# Fitting a nanobody to a fimbrial adhesion domain

How does a binder hold a surface where hydrophobic side chains, charged groups and exposed backbone lie side by side? Covering nonpolar atoms is generally favorable, but a polar group stripped of water needs a new partner. That is the problem posed by this patch of strands and loops on a fimbrial-type adhesion domain-containing protein from Acinetobacter.

Target sequence: MRNITQYILSIVVIFYVSNLSTTYAVDNKLEVVNLTLSGNITEKTCGVLNTEQDKKIELGTIRLGKGMFKGDRSPRVQIPFAVSSCPANGLVTITFTGTNDTVDNQLLAIDNVPKKAKNIAIEISDIDKKRVVLGQKSVPIKADANGNASLIFYANYFVTKDEAEPGVGNAKMQFSVQYE

Starting nanobody, 125 residues: EVQLLESGGGEVQPGGSLRLSCAASGFTNGDSIMSWYRQAPGKQREWVSTIGSDGTTAYAESVKGRFTISRDNAKNTLYLQMSSLRAEDTAVYYCAKLVIYRTSDGKYYYQKYYWGQGTLVTVKP

Backbone model:
């Protein structure tokens, strides 16, 4: 998928690459992230609406502070889910899956493309801002009497090692909805 | 305490436009998910569109490209701009606010919807 990320990165590269070779100060870097979510739609038990099958979450251009350190986070972007046809009052969870980051295997790796950002991964968190580990079920939500549930998660960059490097930060992951 | 009041419904010809409003009171703006739902005669209430506190929007496939949800946090007002209206859009439209709570033992979340009284939209054949 091509988007405004290509133009923004090109502009930043033009403005900063020619000058960065001569300076010692690390400027705030601009980074554009597109997170593509692909859903596992299970019409048999509990389903995400068809319009929720493929989500594209644009995190925009994110300024990573000078000298970014391990554990730093970009601002969170909300990821809502609406599920229906769940068992009434049943407990519903979501599991996110994708390529694990090699440094922090709880996090989603960004796509391995030329000029990808370095020392950065995608963190998913729940409504309480607690990390949701890739491959593990979320804290469940109780579906209402009509079998509907709404779940809210967040996505953000997470610095996995000191001195993050600018670059392309696109990522892909899948989700599946379960009930108990 | 949470009160939602819809307005802006009425009759319109096919292809026409309407703008629905939902005035909210009893809570601060920007701290919740707000949605539009609709219910046609004899049918179950169905989801139309949702807007999150960060402005992220989602739409049912049947209205995508024709309806636009927005909110004015200063006025605590939710909007639904409807265009290219069709006969199948005839329904009572409801504003909803979703609040998600966590149990005291932390085992699960549960949700509570707050609903308005609805505003009727009729698209004439």
């Amino acid at each position: 998928m091509r988007n405004i990320t290509q133009y923004i990165l090109s502009i930043v590269v033009i403005f900063y690459v020619s000058n960065l070779s001569t300076t010692y100060a690390v400027d705030n870097k601009l980074e554009v992230v597109n997170l593509t979510l692909s859903g596992n739609i299970t019409e048999k038990t509990c389903g995400v609406l068809n319009t929720e099958q493929d989500k594209k979450i644009e995190l925009g251009t994110i300024r990573l502070g000078k000298g970014m350190f391990k554990g730093d986070r970009s601002p969170r972007v909300q990821i809502p889910f609406a599920v229906s046809s769940c068992p009434a009052n049943g407990l519903v969870t979501i599991t996110f899956t994708g390529t694990n980051d090699t440094v922090d295997n709880q996090l989603l790796a960004i796509d391995n493309v030329p000029k990808k950002a370095k020392n950065i991964a995608i963190e998913i968190s729940d409504i309480d801002k607690k990390r949701v580990v890739l491959g593990q079920k979320s804290v469940p939500i109780k579906a209402d009497a009509n079998g509907n549930a709404s779940l809210i998660f967040y996505a953000n960059y997470f610095v996995t090692k000191d001195e993050a490097e600018p670059g392309v930060g696109n990522a892909k992951m899948q989700f599946s909805v379960q009930y108990e | 305490e949470v009160q939602l009041l819809e307005s802006g419904g009425g009759e319109v010809q096919p292809g026409g436009s309407l703008r629905l409003s939902c005035a909210a009171s009893g809570f601060t703006n920007g701290d919740s998910i707000m949605s539009w739902y609709r219910q046609a005669p004899g049918k179950q209430r169905e989801w139309v569109s949702t807007i999150g506190s960060d402005g992220t929007t989602a739409y049912a496939e049947s209205v995508k490209g024709r309806f636009t949800i927005s909110r004015d946090n200063a006025k605590n007002t939710l909007y639904l701009q409807m265009s290219s209206l069709r006969a199948e859009d005839t329904a009572v439209y409801y504003c909803a606010k979703l609040v998600i709570y966590r149990t005291s033992d932390g085992k699960y979340y549960y949700q509570k919807y707050y609903w308005g009284q609805g505003t009727l939209v009729t698209v004439k054949p």

All structures and outcomes here are computed predictions, untested by experiment. Numbering is sequential along each chain, with no antibody scheme, and residues belong to the binder unless marked as the target's. Each mutant is built on and compared with the reference, the best design so far.

## I100M and K107S

With I100M and K107S, predicted affinity falls below the reference. In CDR3, I100 rests against target I127, I141 and I152, while K107 only grazes target V139 and P140. The mutant cannot be placed reliably. Methionine may suit the isoleucine patch less well, but the edits cannot be judged separately.

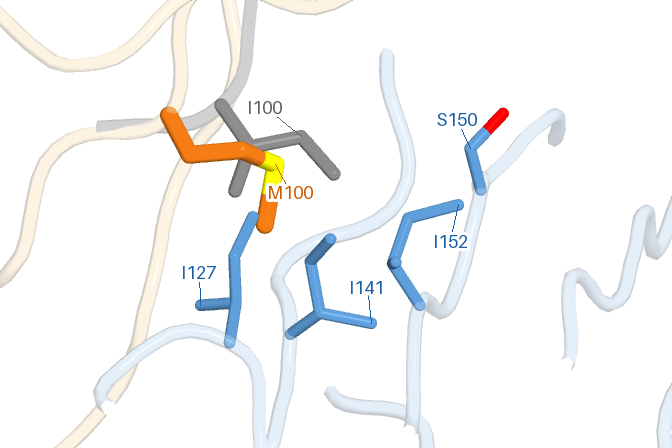
I100M is shown with the old side chain gray, the new one orange, and target I127, I141, S150 and I152 blue. Dashes in these pictures mark polar contacts in a single prediction; only those that persist from model to model count as bonds in the text.

## T56V

Grafting T56V onto the reference leaves its modelled grip about the same. In CDR2, T56 brushes target Q78 and P80; valine brushes target R76, V77 and Q78. The pose shifts, and Y109 loses its hydrogen bond to target D126. The threonine hydroxyl appears dispensable, but the reference stays.

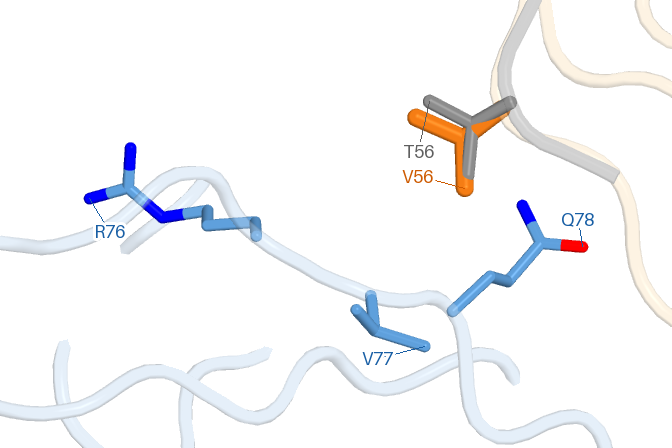
T56V is shown near target R76, V77 and Q78, with the old binder laid onto the new pose.

## I33F and Y108V

If I33F and Y108V are applied, binding is expected to drop sharply. I33 in CDR1 contacts target I152, and Y108 in CDR3 covers target L91, P140 and K142. No dependable pose emerges for the mutant. Crowding by phenylalanine and lost coverage with valine are both plausible causes.

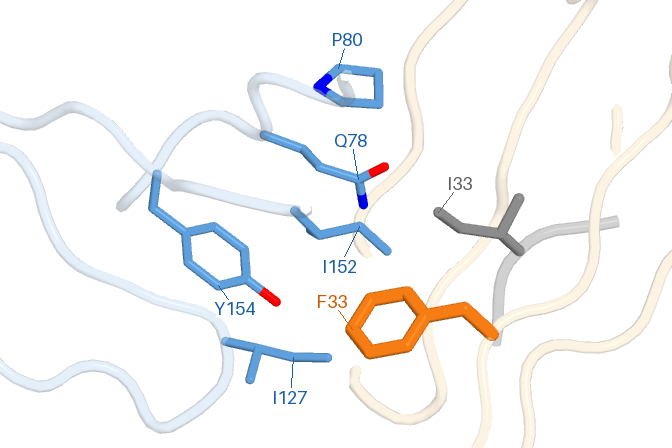
I33F is shown with target Q78, P80, I127, I152 and Y154.

## Q111L

Set against the reference, Q111L is predicted to bind far worse. Q111 in CDR3 hydrogen-bonds to the backbone of target N148 and S150 and leans on target A149. The mutant's placement is uncertain, but a leucine side chain cannot form hydrogen bonds, which probably explains the loss.

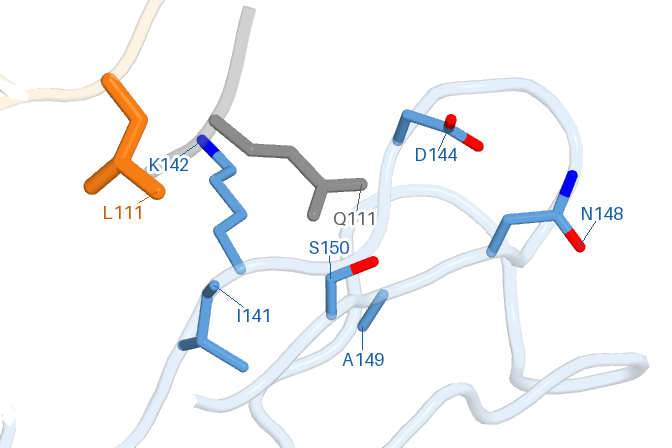
Q111L is laid onto the earlier pose, beside target N148, A149 and S150.

## G52V

The computed outcome of G52V is a gain in binding. Glycine at this CDR2 position hardly reaches target Q78, whereas valine sits against target P80. Neighboring S53 gains a hydrogen bond to target Q78, though I100 leaves target I152. Covering the nonpolar proline ring with a compact side chain is a likely benefit. This mutant becomes the reference.

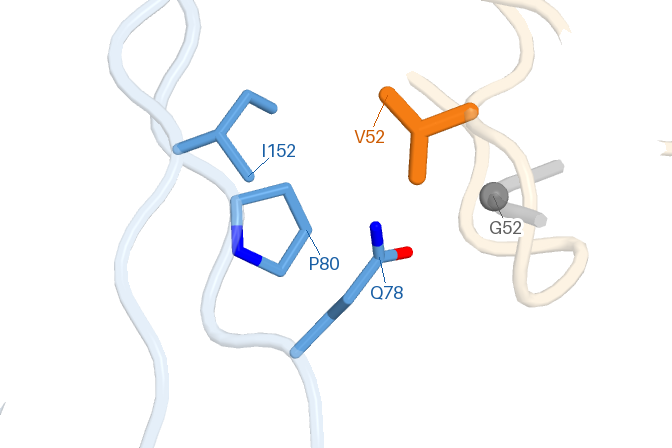
G52V is shown with target Q78, P80 and I152.

## Y109H and Y110E

Evaluated together, Y109H and Y110E help predicted binding. In CDR3, Y109 hydrogen-bonds to target D126 and D128. Histidine keeps the latter bond and lies against target D126, I127, V139 and I141, while backbone pairing with target P140 and K142 persists. Y110 has no consistent partner, but glutamate reaches the oppositely charged target K142.

In the framework, W47 gains contact with target N50 and T51, and E61 forms a backbone hydrogen bond with target N50. Meanwhile, I33 leaves target I152. Neither edit can take sole credit, and both are carried forward.

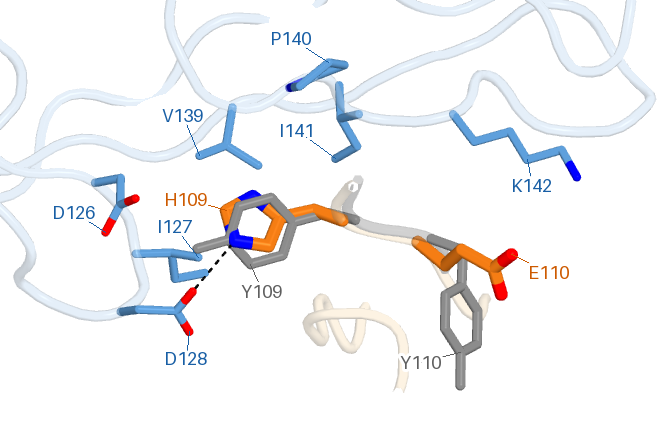
Y109H and Y110E are shown with target D126 to D128 and V139 to K142.

## K107I and Q111W

With K107I and Q111W, predicted affinity falls far below the reference. K107 is peripheral, but Q111 now touches target I141 and A149 and hydrogen-bonds to the backbone of target K142, N148 and S150. The mutant has no trustworthy pose. Given Q111L, replacing the amide with a bulky ring is the likelier cause, though it is not isolated here.

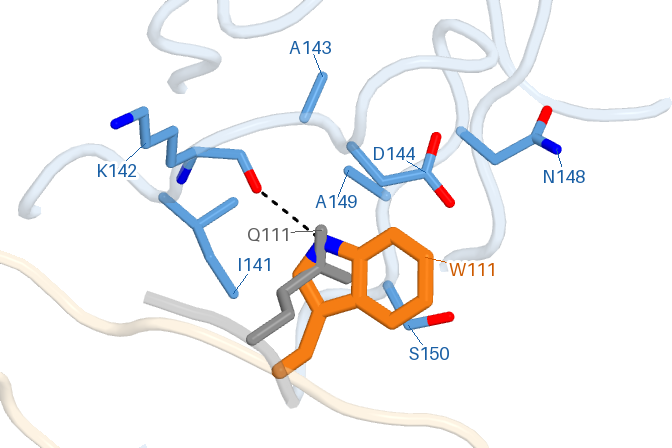
Q111W is shown with target I141 to D144 and N148 to S150.

## S53L

Introducing S53L greatly loosens the modelled grip. S53 hydrogen-bonds to target Q78 through both side chain and backbone, whereas leucine finds no lasting contact. The backbone of D54 also loses its bond to target Q78, and W47 leaves target N50 and T51. A small polar residue seems to help seat CDR2.

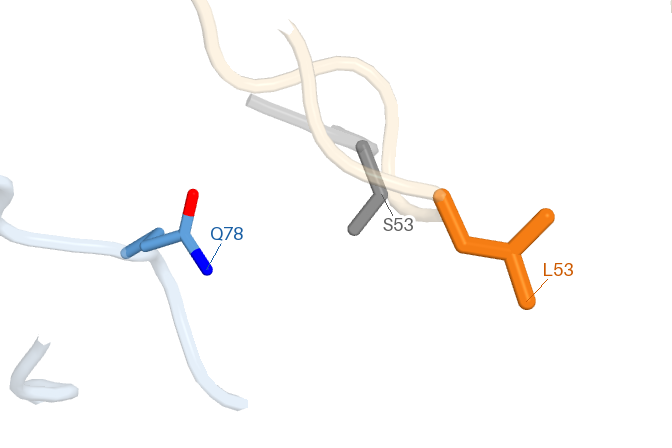
S53L is shown beside target Q78.

## H109L

If H109L is applied, binding is expected to fall steeply. Leucine preserves the backbone pairing and contact with target I127, V139 and I141, but loses contact with target D126 and the hydrogen bond to target D128. W47 and D54 suffer the same losses as with S53L. Tyrosine and histidine both offer a ring and a hydrogen-bond donor, which this acidic loop apparently prefers.

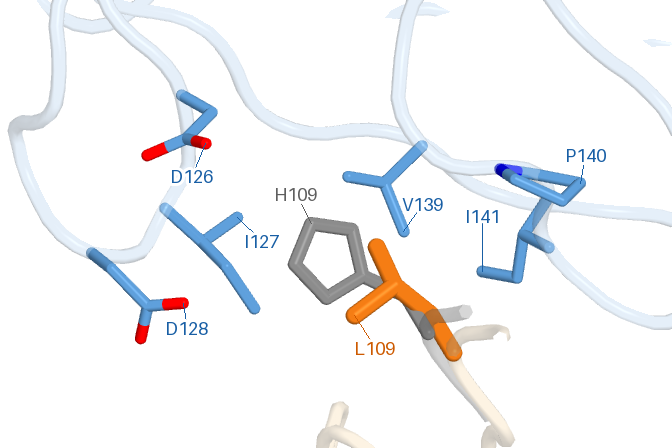
H109L is shown with target D126 to D128 and V139 to I141.

## A58I

Compared with the reference, A58I is predicted to bind better. Alanine in CDR2 touches target P80, and isoleucine extends that contact to target F81. The added nonpolar coverage seems to outweigh losing the W47 contact with target T51 and the E61 bond to target N50. A58I joins the reference.

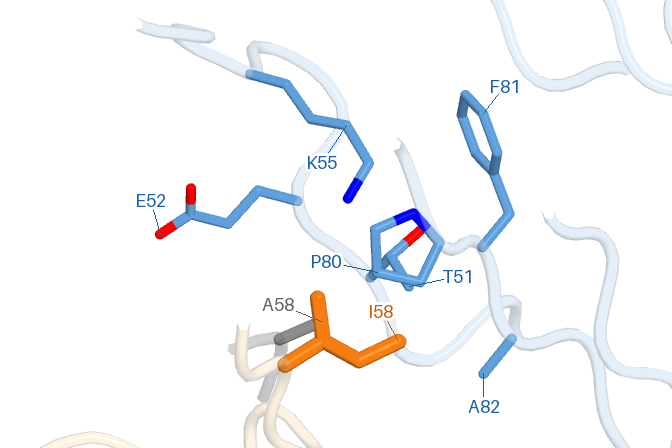
A58I is shown with target K55, P80, F81 and A82.

## E110S

The outcome of E110S is no real change in predicted binding. E110 forms a salt bridge with target K142 in the reference, while serine has no stable partner. The bridge may contribute little, since pairing charges often only repays the cost of displacing their water. E110 stays.

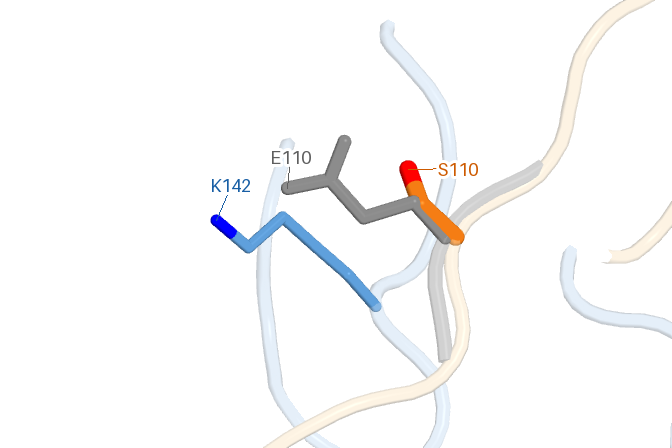
E110S is shown beside target K142.

## T56I

On evaluation, T56I neither helps nor hurts modelled binding. Both side chains rest on target P80. H109 gains contact with target D126, while Y108 loses contact with target K142. As with valine, the position seems tolerant of a branched nonpolar replacement, and T56 is retained.

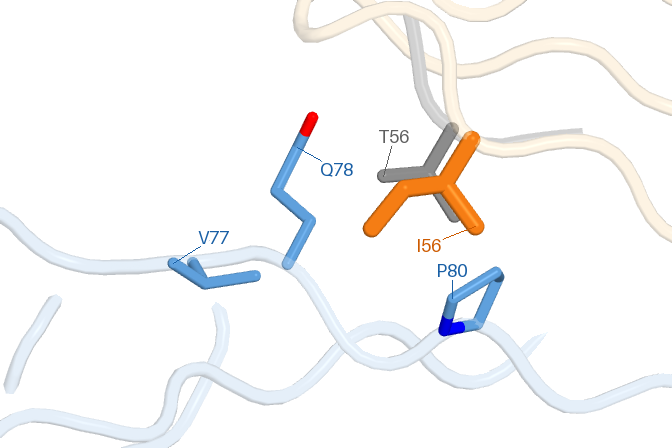
T56I is shown with target V77, Q78 and P80.

## I58L

With I58L, predicted affinity roughly matches the reference. Leucine keeps contact with target P80 and F81 and adds target A82, while framework K64 loses its packing against target E52. Hydrophobic reach appears to matter more here than the branching pattern. I58 remains.

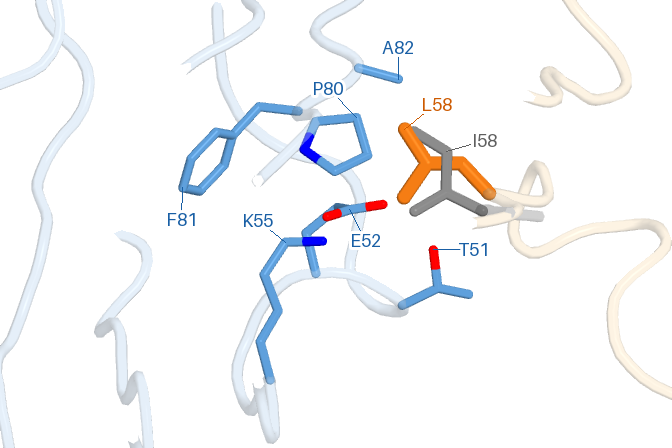
I58L is shown with target E52, P80, F81 and A82.

## I100Y and E110Y

Grafting I100Y and E110Y onto the reference loosens its predicted grip. Y100 retains contact with target I127, I141 and S150, adds target I152, and hydrogen-bonds to the backbone of target S150. Y110 gives up the salt bridge and only skims target I141 and K142. Q111 loses its contact with target I141 and its bond to the backbone of target K142.

That disturbance may outweigh the added contacts. E110S suggests the missing bridge is not explanation enough, but either tyrosine could be responsible.

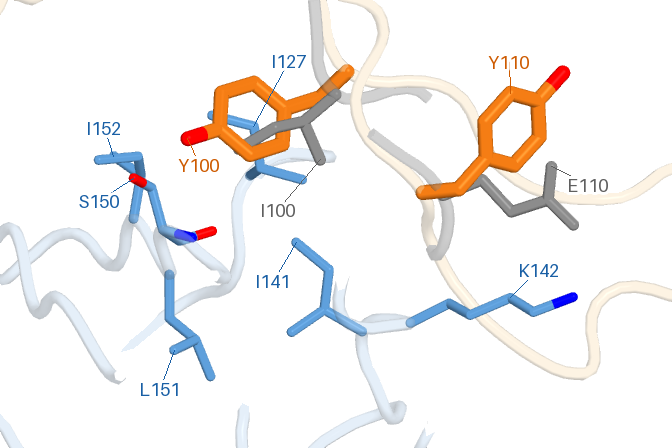
I100Y and E110Y are shown with target I127, I141, K142, S150 and I152.

## V52Q

If V52Q is applied, expected binding goes down markedly. Valine contacts target Q78 and P80, and glutamine keeps only the former. The backbones of S53 and D54 lose their bonds to target Q78, and W47 leaves target N50, although I100 regains target I152. The longer polar side chain probably unsettles CDR2.

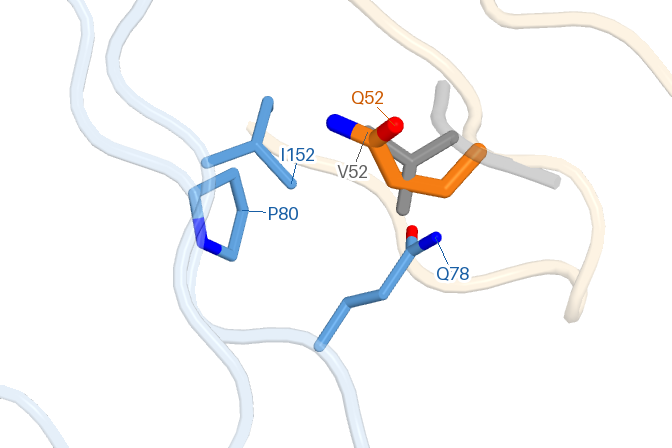
V52Q is shown with target Q78, P80 and I152.

## V52I and R102I

Weighed against the reference, the mutant with V52I and R102I is predicted to bind far worse. I52 keeps valine's contacts. In CDR3, R102 lies against target D128 and V139 and forms a salt bridge with the aspartate, despite the like charge of target K130 nearby; isoleucine scarcely reaches either partner.

Also lost are the D54 backbone bond to target Q78, K64 packing against target E52, and the E110 salt bridge. Removing arginine is a plausible cause, but extra bulk at position 52 may contribute.

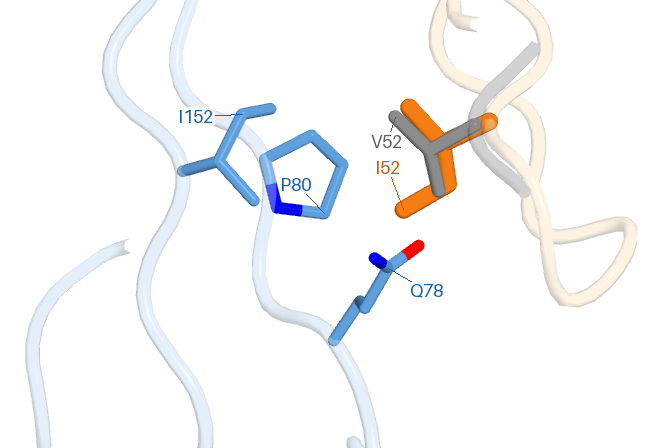
V52I is shown with target Q78, P80 and I152.

## The resulting design

The best design in the series carries G52V, A58I, Y109H and Y110E. It has a confidently modelled interface and is predicted to bind far better than the start.

Final sequence: EVQLLESGGGEVQPGGSLRLSCAASGFTNGDSIMSWYRQAPGKQREWVSTIVSDGTTIYAESVKGRFTISRDNAKNTLYLQMSSLRAEDTAVYYCAKLVIYRTSDGKYHEQKYYWGQGTLVTVKP

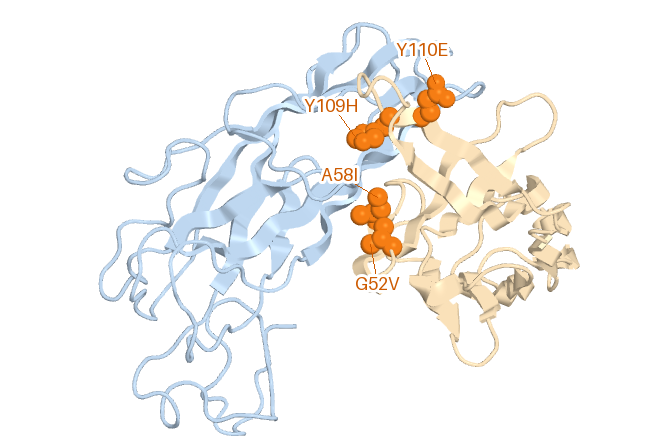
The final complex shows the target in pale blue and the binder in pale orange, with side chains that differ from the start as orange spheres.

## What this target wants from a binder

In CDR2, the predictions favor nonpolar cover for target P80 and F81: compact valine at position 52, and isoleucine or leucine at 58. Beside these, S53 and D54 supply hydrogen bonds to target Q78.

In CDR3, they favor a hydrogen-bonding ring at 109, facing target D128, and glutamine at 111, facing exposed target backbone. They also support keeping aliphatic I100, positive R102 and aromatic Y108, though that evidence comes only from paired edits. Position 56 tolerates valine or isoleucine, and 110 tolerates serine.

The predictions argue against leucine at 53, 109 or 111, and against glutamine at 52. They favor added hydrophobic bulk where it meets nonpolar target surface and leaves the hydrogen bonds of CDR2 and CDR3 intact.